# Fitting a minibinder to the sheet edge of a thioesterase

The exposed edge of a β-sheet poses a particular chemical problem: its backbone offers hydrogen bonds, but a partner must line up with them while also accommodating the charged and oily side chains nearby. Here the edge belongs to a thioesterase family protein from Roseobacteraceae, and the partner is an 82-residue minibinder.

Target sequence: MKQDLQIGQCHTLTSVAEPSRSAMALASQGEALPDVFATPFMIADMERACAALLDPLLNSNEVSVGARIEVSHTAPTPIGSAVSATATFTEHAGALYWFDVIAQDAAGQIGKGRIARAIVDRATLMSTAGARG

Starting binder: MTNEDFNAAYESADEFTFDLNIEGEDYTFILEAFRYNGSLILLLSAYDADGEEIPDFGERFDSAYFDEAWREARRIVREELS

The two are predicted to dock like this:
Amino acid sequence: MKQDLQIGQCHTLTSVAEPSRSAMALASQGEALPDVFATPFMIADMERACAALLDPLLNSNEVSVGARIEVSHTAPTPIGSAVSATATFTEHAGALYWFDVIAQDAAGQIGKGRIARAIVDRATLMSTAGARG
Amino acid sequence: MTNEDFNAAYESADEFTFDLNIEGEDYTFILEAFRYNGSLILLLSAYDADGEEIPDFGERFDSAYFDEAWREARRIVREELS
């Protein structure tokens, strides 16, 4: 990396709970899932907020990858509502960059937890992926 | 999305259950653990004695109890999924 993150550095990503992001749109045949913002899209927004803090600091041969996601999705969000994810850098421990994450909608907090991302060499990552075949 | 669908990965999750006594009341926690796109994903939810989900457990209780629940969840992962 070009330089280290500072503890407490944060980024907020905003999006909309569009119909394509509904839990109902992800349902398998026969499942009765509610028409609310789906957990995987909350997680994706949280991951994107973490990545936004790391991306400007990466060397050209580097990528960040997810390693651990520890979250609770604690409130339903109606489709059509605005949502946000805020990542706050808390710790660089070994190979991992840890972030506190909070997701919110207009009514308040909808998710909370922490995420770890690793910075890896792009060519090494692609070689390791190929070797799994 | 070039990897496994999130919903399919979630349906194959390992599930663990544990209890904590918080301020004299027993609560049940369900930990779901699965891999998706190279990440280990841990989802933690809390239920009261009647089996009703407590969607705000991270806000309802002192932060020490939220930390205690996650400490137990991480211990289970280390011992069962390591």
């Amino acid at each position: 990396m070009k330089q280290d993150l500072q503890i407490g550095q944060c980024h907020t990503l905003t999006s909309v709970a569009e119909p394509s992001r509904s839990a109902m749109a992800l349902a398998s045949q026969g499942e009765a899932l509610p028409d609310v913002f789906a957990t995987p899209f909350m997680i994706a927004d949280m991951e994107r907020a973490c990545a936004a803090l790391l991306d400007p600091l990466l060397n050209s041969n580097e990528v960040s990858v997810g390693a651990r996601i520890e979250v609770s999705h604690t409130a339903p969000t109606p489709i059509g509502s605005a949502v946000s994810a805020t990542a706050t850098f808390t710790e660089h421990a070994g190979a991992l960059y840890w972030f506190d994450v909070i997701a919110q909608d207009a009514a308040g907090q909808i998710g909370k937890g922490r995420i770890a991302r690793a910075i890896v060499d792009r060519a090494t990552l692609m070689s390791t992926a190929g070797a799994r075949g | 999305m070039t990897n496994e669908d999130f919903n399919a990965a979630y349906e194959s999750a390992d599930e663990f259950t544990f209890d904590l006594n918080i301020e004299g009341e027993d609560y049940t926690f369900i930990l779901e653990a699965f891999r998706y796109n190279g990440s280990l994903i841990l989802l933690l939810s809390a239920y009261d004695a009647d089996g009703e989900e407590i969607p705000d457990f991270g806000e309802r209780f002192d932060s020490a109890y939220f930390d205690e629940a996650w400490r137990e969840a991480r211990r289970i992962v280390r011992e069962e999924l390591s």

All structures here, and all gains, losses and ties in binding, are computed rather than measured. Each mutant is made from and compared with the incumbent, the best design so far. Target residues are always marked as such, and all others are the binder's.

## Strand 3 and its surroundings

In the starting model, L40, L42 and L44 of strand 3 pair their backbones with target A67, I69 and V71. Helix 1, helix 2 and the loop after strand 3 supply the surrounding contacts.

The first mutant, with F6A, E11P, L40Y and L43T, is predicted to bind much more weakly. In the incumbent, F6 rests on target P40 and I43, and L40 on target R68. The mutant cannot be placed reliably, so the cause is uncertain, but alanine removes an aromatic ring and proline may distort helix 1.

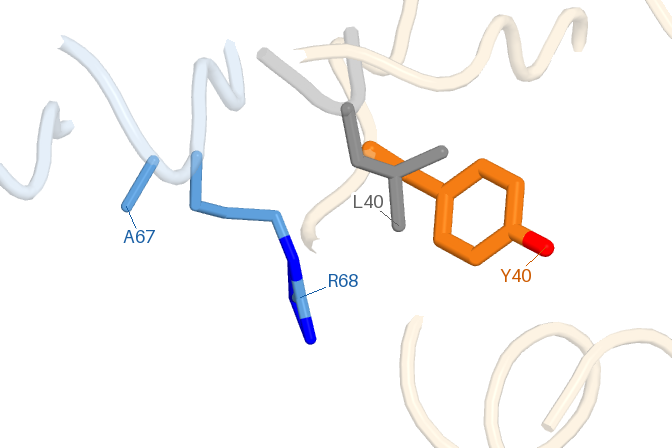
L40Y is overlaid on the incumbent's pose near target A67 and R68, with the old side chain gray, the new one orange and target residues blue. Here and below, any dashes link polar atoms that lie close in one sampled model; the description keeps to bonds found in a majority of the models.

For L40M, L42D and R74V, the predicted effect is strongly negative. L42 normally lies against target R68 and E70, and R74 of helix 2 forms a salt bridge with that glutamate. No dependable complex emerges, plausibly because an acid arrives beside target E70 just as its positive partner leaves.

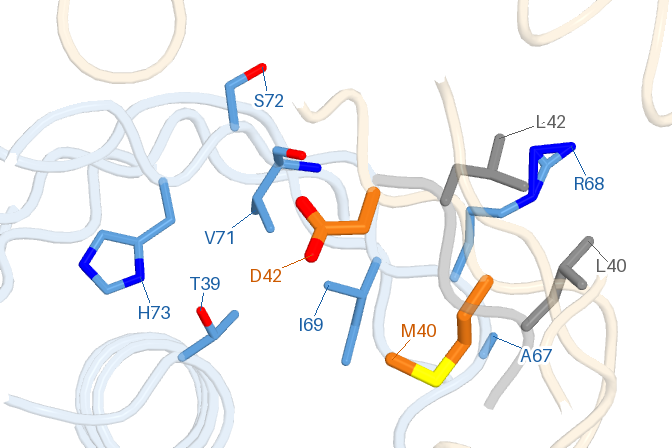
L40M and L42D are superimposed on the incumbent's pose beside target A67, R68, I69 and V71.

## The loop after strand 3

G58K alone is expected to make a much weaker binder. The glycine only grazes target K112, and the mutant has no convincing placement. Lysine may be repelled by that like charge, or may be too long for the space.

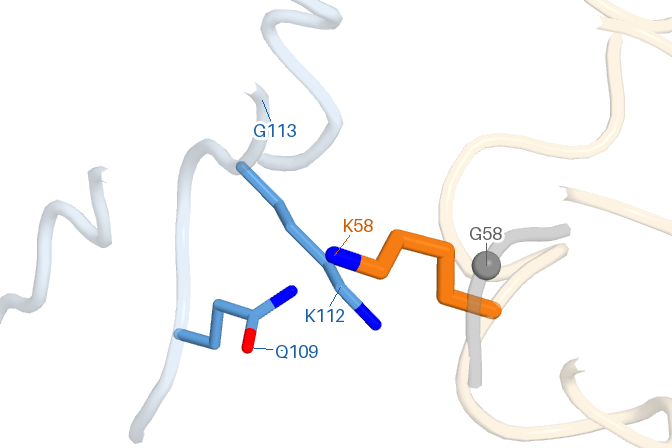
G58K is overlaid on the incumbent's pose near target Q109, K112 and G113.

With D56G, the design is predicted to bind more tightly. Aspartate hardly reaches target T74, whereas glycine makes a backbone-to-backbone hydrogen bond with it, perhaps because the loop can now bend more freely. Elsewhere, R74 gains packing against target R114, and S39 trades contact with target I69 for a hydrogen bond to the backbone of target A67. D56G is carried forward.

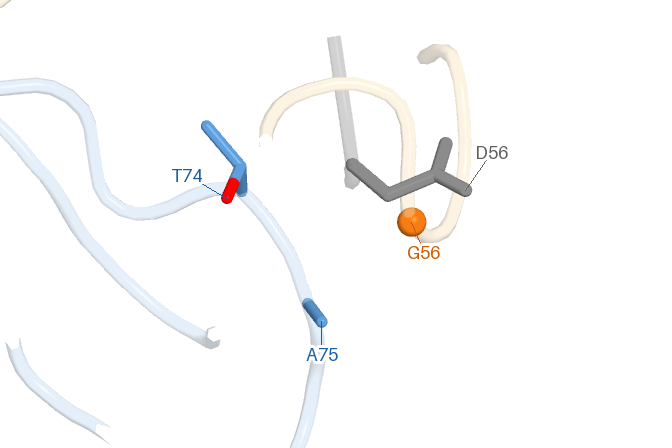
D56G appears beside target T74 and A75, with the old binder laid onto the new pose.

## Along strand 3 and helix 2

The combination M1F, S39A, E59R and F66Y has a large negative predicted effect. Alanine lacks the hydroxyl with which S39, at the start of strand 3, bonds to the backbone of target G66 and A67. That loss is a reasonable suspect, though there is no trustworthy structure to support it.

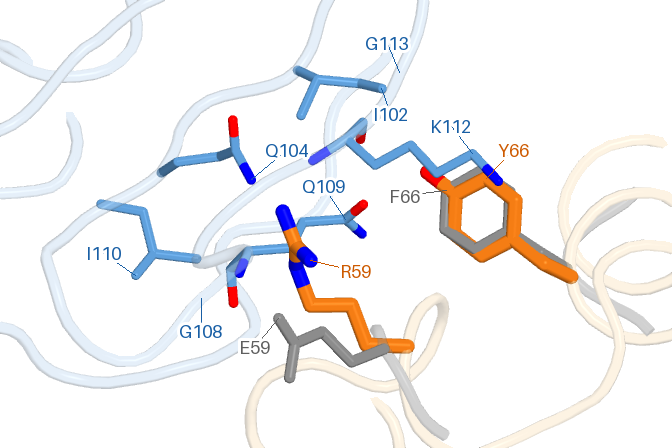
F66Y and E59R are set on the incumbent's pose near target Q109 and K112.

A mutant carrying S39E, L40I and W70D is predicted to bind far more weakly. Its placement is unresolved. Besides losing the serine, it replaces the helix 2 tryptophan that covers target E70 and V71 with a small acid, which could repel the glutamate.

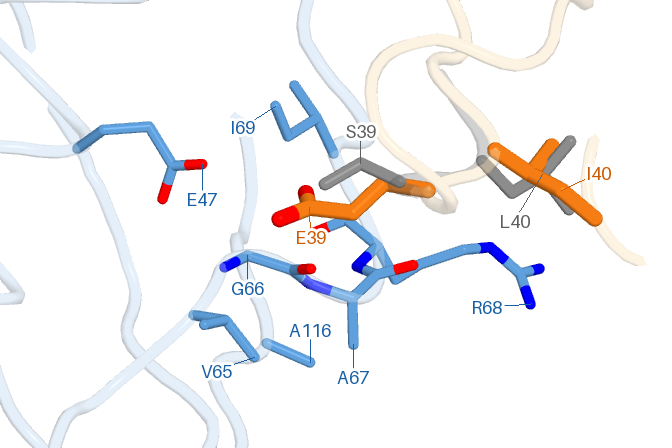
S39E and L40I are overlaid on the incumbent's pose by target G66, A67, R68 and I69.

G38A, L43I and R74P together are expected to give a much weaker binder. G38 and L43 make only marginal contact in the incumbent, while R74 pairs with target E70. Proline cannot keep that salt bridge and may disrupt helix 2, although the model is too uncertain to show either effect.

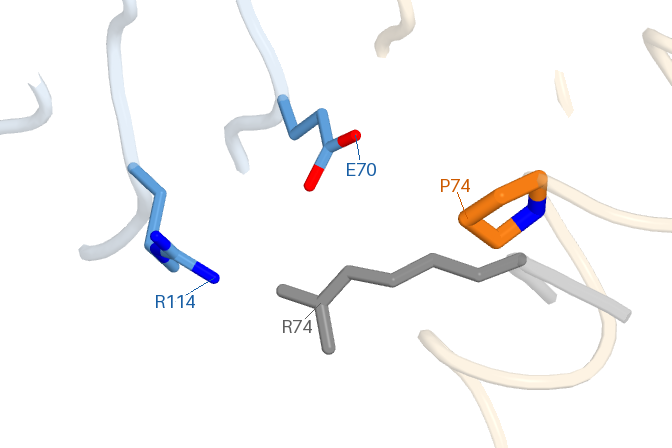
R74P is shown with target E70 and R114.

The predicted effect of L40M, F66H and R74W is strongly negative. The original side chains lie against target R68, K112 and E70, respectively, and the mutant finds no reliable fit. Tryptophan offers bulk but no charge, so the missing salt bridge is again a possible cause.

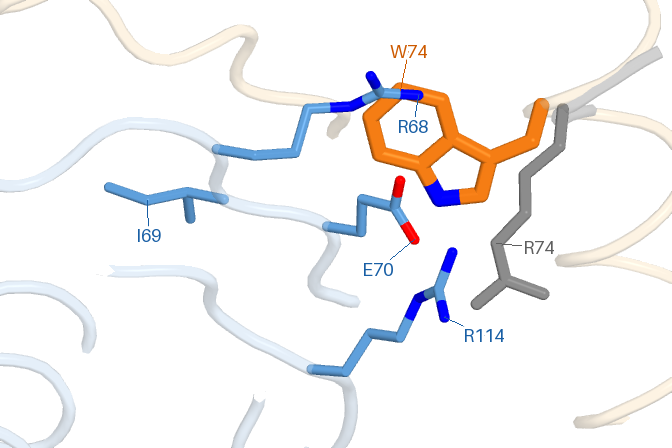
R74W is superimposed on the incumbent's pose among target R68, E70 and R114.

## Helix 1 and the flanks of the paired strand

With N3A, F57W, E59R and F66Y, the binder is predicted to bind more weakly. A3 keeps the contact with target L26 and adds target F41, W57 hydrogen-bonds to target S72, and R59 bonds to the backbone of target Q109. R74 loses its packing on target R114, but overall the contacts do not explain the decline.

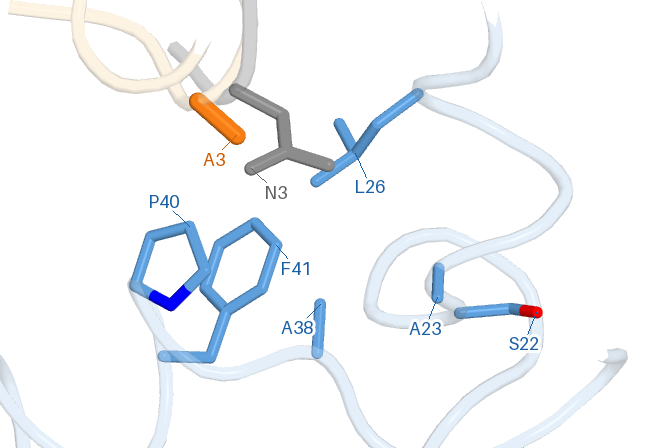
N3A is shown near target L26, P40 and F41.

F6Y, N7L and R74K yield what is expected to be a weaker binder. L7 improves contact with target L26, and K74 preserves the salt bridge. However, Y6 loses packing against target I43, and K74 against target R114. The added hydroxyl may suit the oily patch poorly, or lysine may cover less surface than arginine.

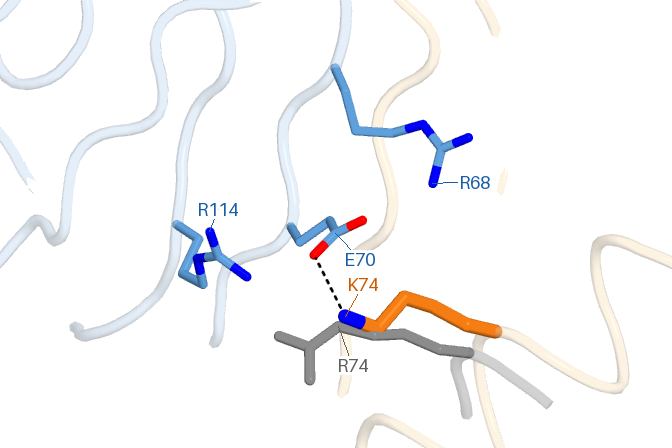
R74K appears with target R68, E70 and R114.

For G38V, S39T, L44G and F66Y, the predicted effect is negative. T39 touches more of the target strand but gives up the hydrogen bond to target A67, while Y66 gains one to the backbone of target K112. G44 retains its backbone bonds, yet glycine generally destabilizes strands, a cost that contacts would not reveal.

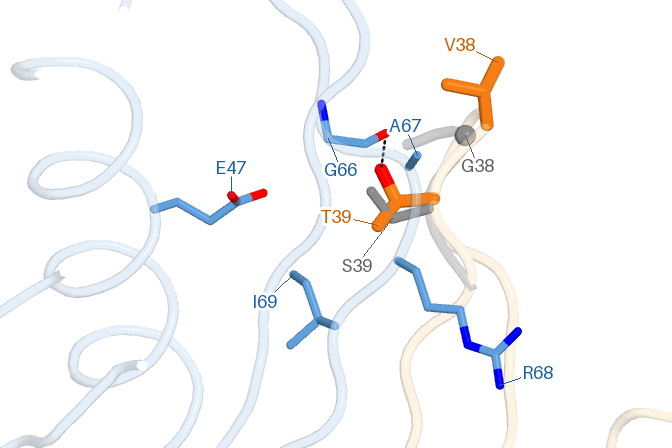
S39T and G38V are shown beside target G66, A67, R68 and I69.

On its own, F66Y has a neutral predicted effect. Either ring rests against target K112, suggesting that the hydroxyl matters little here. The incumbent keeps F66.

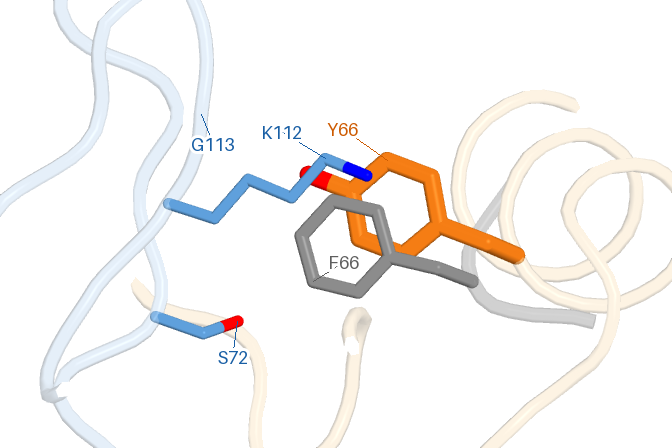
F66Y is shown with target S72, K112 and G113.

The mutant with N3I, L40F, I41F and E59D is predicted to bind much more weakly. L40 and I41 ordinarily meet target R68 and I69. Adjacent phenylalanines might crowd the paired strands, but no credible complex is available to confirm this.

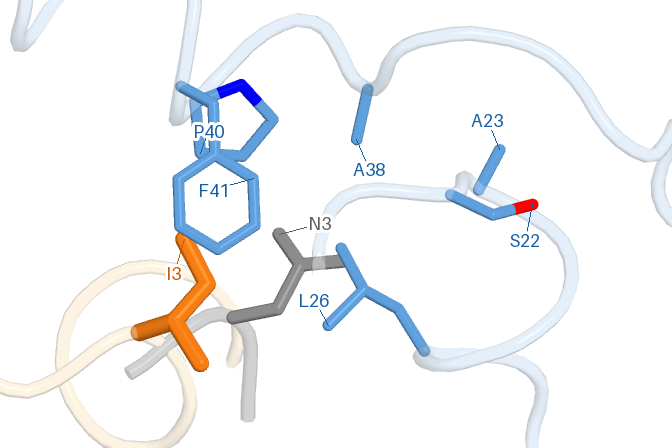
N3I appears near target L26, P40 and F41.

## The loop and the middle of strand 3

A33V, P55M and F66Y are expected to produce a stronger binder. Where proline only brushes target T74, the longer, flexible methionine settles against target T74 and A75. S39 also gains packing on target I69, and L42 on target R68. Since F66Y alone is neutral, M55 is an appealing explanation, though V33 in strand 2 could act through the fold without steady target contact. All three mutations enter the incumbent.

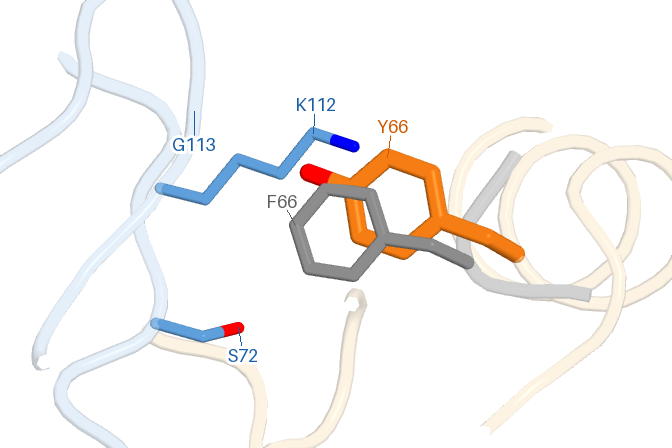
F66Y is drawn in this mutant beside target S72, K112 and G113.

The single mutation L43R has a strongly negative predicted effect. Leucine sits at the fringe of target I43 and V71, both hydrophobic. The mutant cannot be positioned with confidence, possibly because its charge would be buried there without a partner.

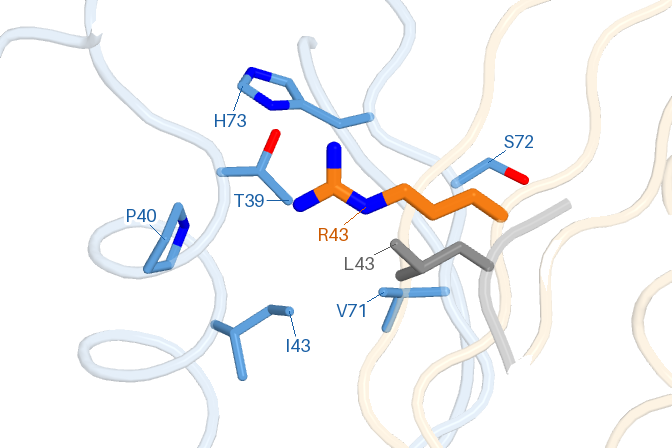
L43R is overlaid on the incumbent's pose near target P40, I43 and V71.

With E11R, S12Q and G58D, the design is predicted to bind more tightly. On helix 1, E11 faces the like charge of target E31, whereas R11 forms a salt bridge with it and a hydrogen bond to target S28. In the loop, G58's backbone bond to target K112 gives way to D58's hydrogen bonds with target S72, T74 and Q109, plus packing against that lysine.

The contrast with G58K suggests that position 58 has room for a side chain if it is short and acidic. Q12 makes no steady contact, and the gain cannot be divided among the mutations. All three are kept.

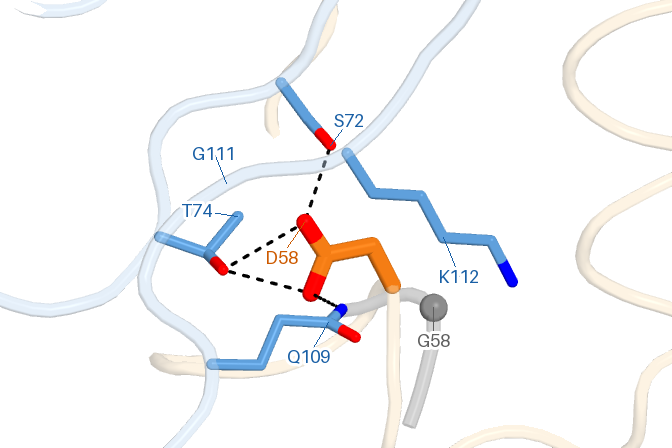
G58D is shown among target S72, T74, Q109 and K112.

## Strand 3 and the two helices

L40F, L42M and R74P are expected to make a far weaker binder. They replace the leucines lying against target R68 and E70 and remove the salt bridge to the latter. With no reliable placement, altered strand packing and a proline-damaged helix both remain possible causes.

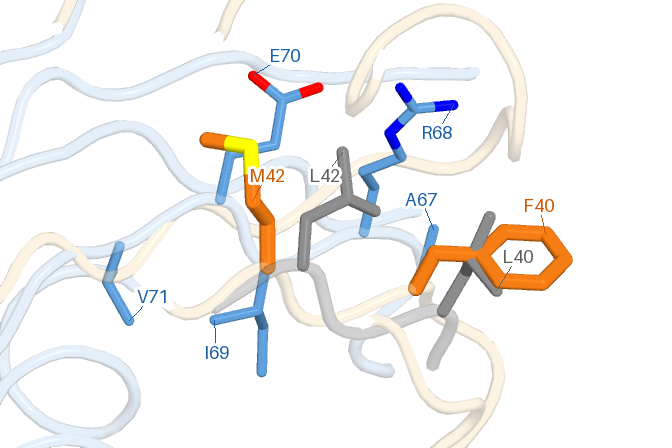
L42M and L40F are laid onto the incumbent's pose along target A67 through V71.

For R11Y, S39M, L40W and L44D, the predicted effect is large and negative. Y11 loses the salt bridge to target E31, and M39 loses the serine's hydrogen bonds. W40 no longer pairs with the backbone of target A67 and I69, although D44 still pairs with target V71. Bulky side chains may be prying one end of the strand away.

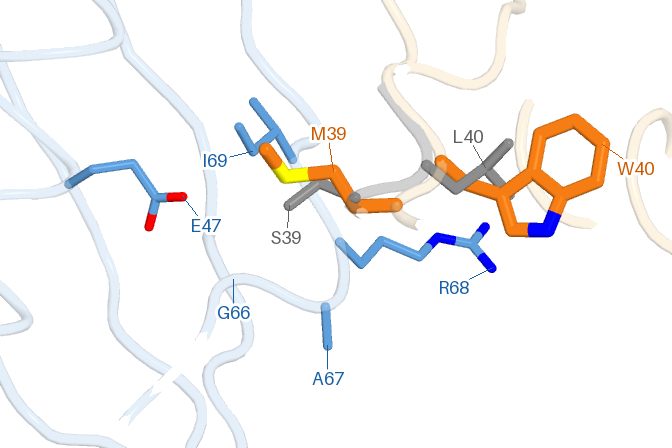
S39M and L40W are overlaid on the incumbent's pose near target G66, A67, R68 and I69.

The mutant with N3A, E4R, I41V and L43M is predicted to bind more tightly. A3 adds target P40 to its contacts with target L26 and F41. Unlike E4, which has no steady contact, R4 bonds to the backbone of target A25 and leans on target L26, though N7 loses its bond to that leucine's backbone.

On strand 3, V41 keeps contact with target I69, and M43 packs against target V71, which leucine scarcely reaches. Methionine may suit this spot by offering reach without charge. No mutation is isolated, and N3A also appears in an earlier mutant with a negative predicted effect. All four are carried forward.

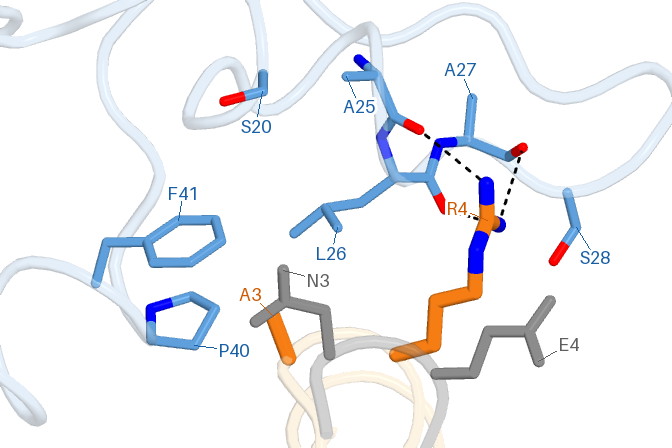
N3A and E4R are shown with target A25, L26, P40 and F41.

## The whole interface

This incumbent is the best design overall. It has a confidently modelled interface and is predicted to bind much more tightly than the start. It carries N3A, E4R, E11R, S12Q, A33V, I41V, L43M, P55M, D56G, G58D and F66Y.

Final binder: MTARDFNAAYRQADEFTFDLNIEGEDYTFILEVFRYNGSLVLMLSAYDADGEEIMGFDERFDSAYYDEAWREARRIVREELS

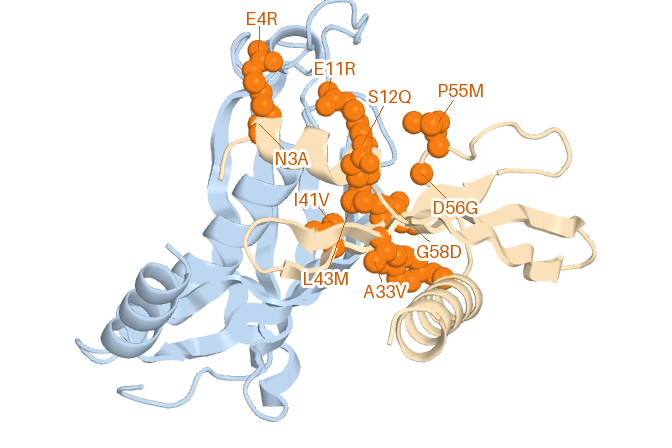
The final complex shows the target in pale blue and the binder in pale orange, with side chains that differ from the start as orange spheres.

The predictions favor a binder built around backbone pairing between positions 40, 42 and 44 and target A67, I69 and V71. The favored strand has leucines at those positions, a small hydrogen-bonding serine at 39, and nonpolar side chains at 41 and 43.

In the loop, they favor glycine at 56 for backbone bonding to target T74, with methionine at 55 and a short acid at 58. On helix 1, A3 and F6 cover the hydrophobic patch around target P40, while R4 reaches the backbone of target A25 and R11 complements target E31. On helix 2, W70 and R74 meet target E70, and position 66 accepts phenylalanine or tyrosine.

The clearest things to avoid, each tested alone, are arginine at 43 and lysine at 58. Combined mutations also argue, less directly, against aromatic bulk at 40, acids facing target E70, proline in the helices, and giving up the serine at 39 or the positive charge at 74.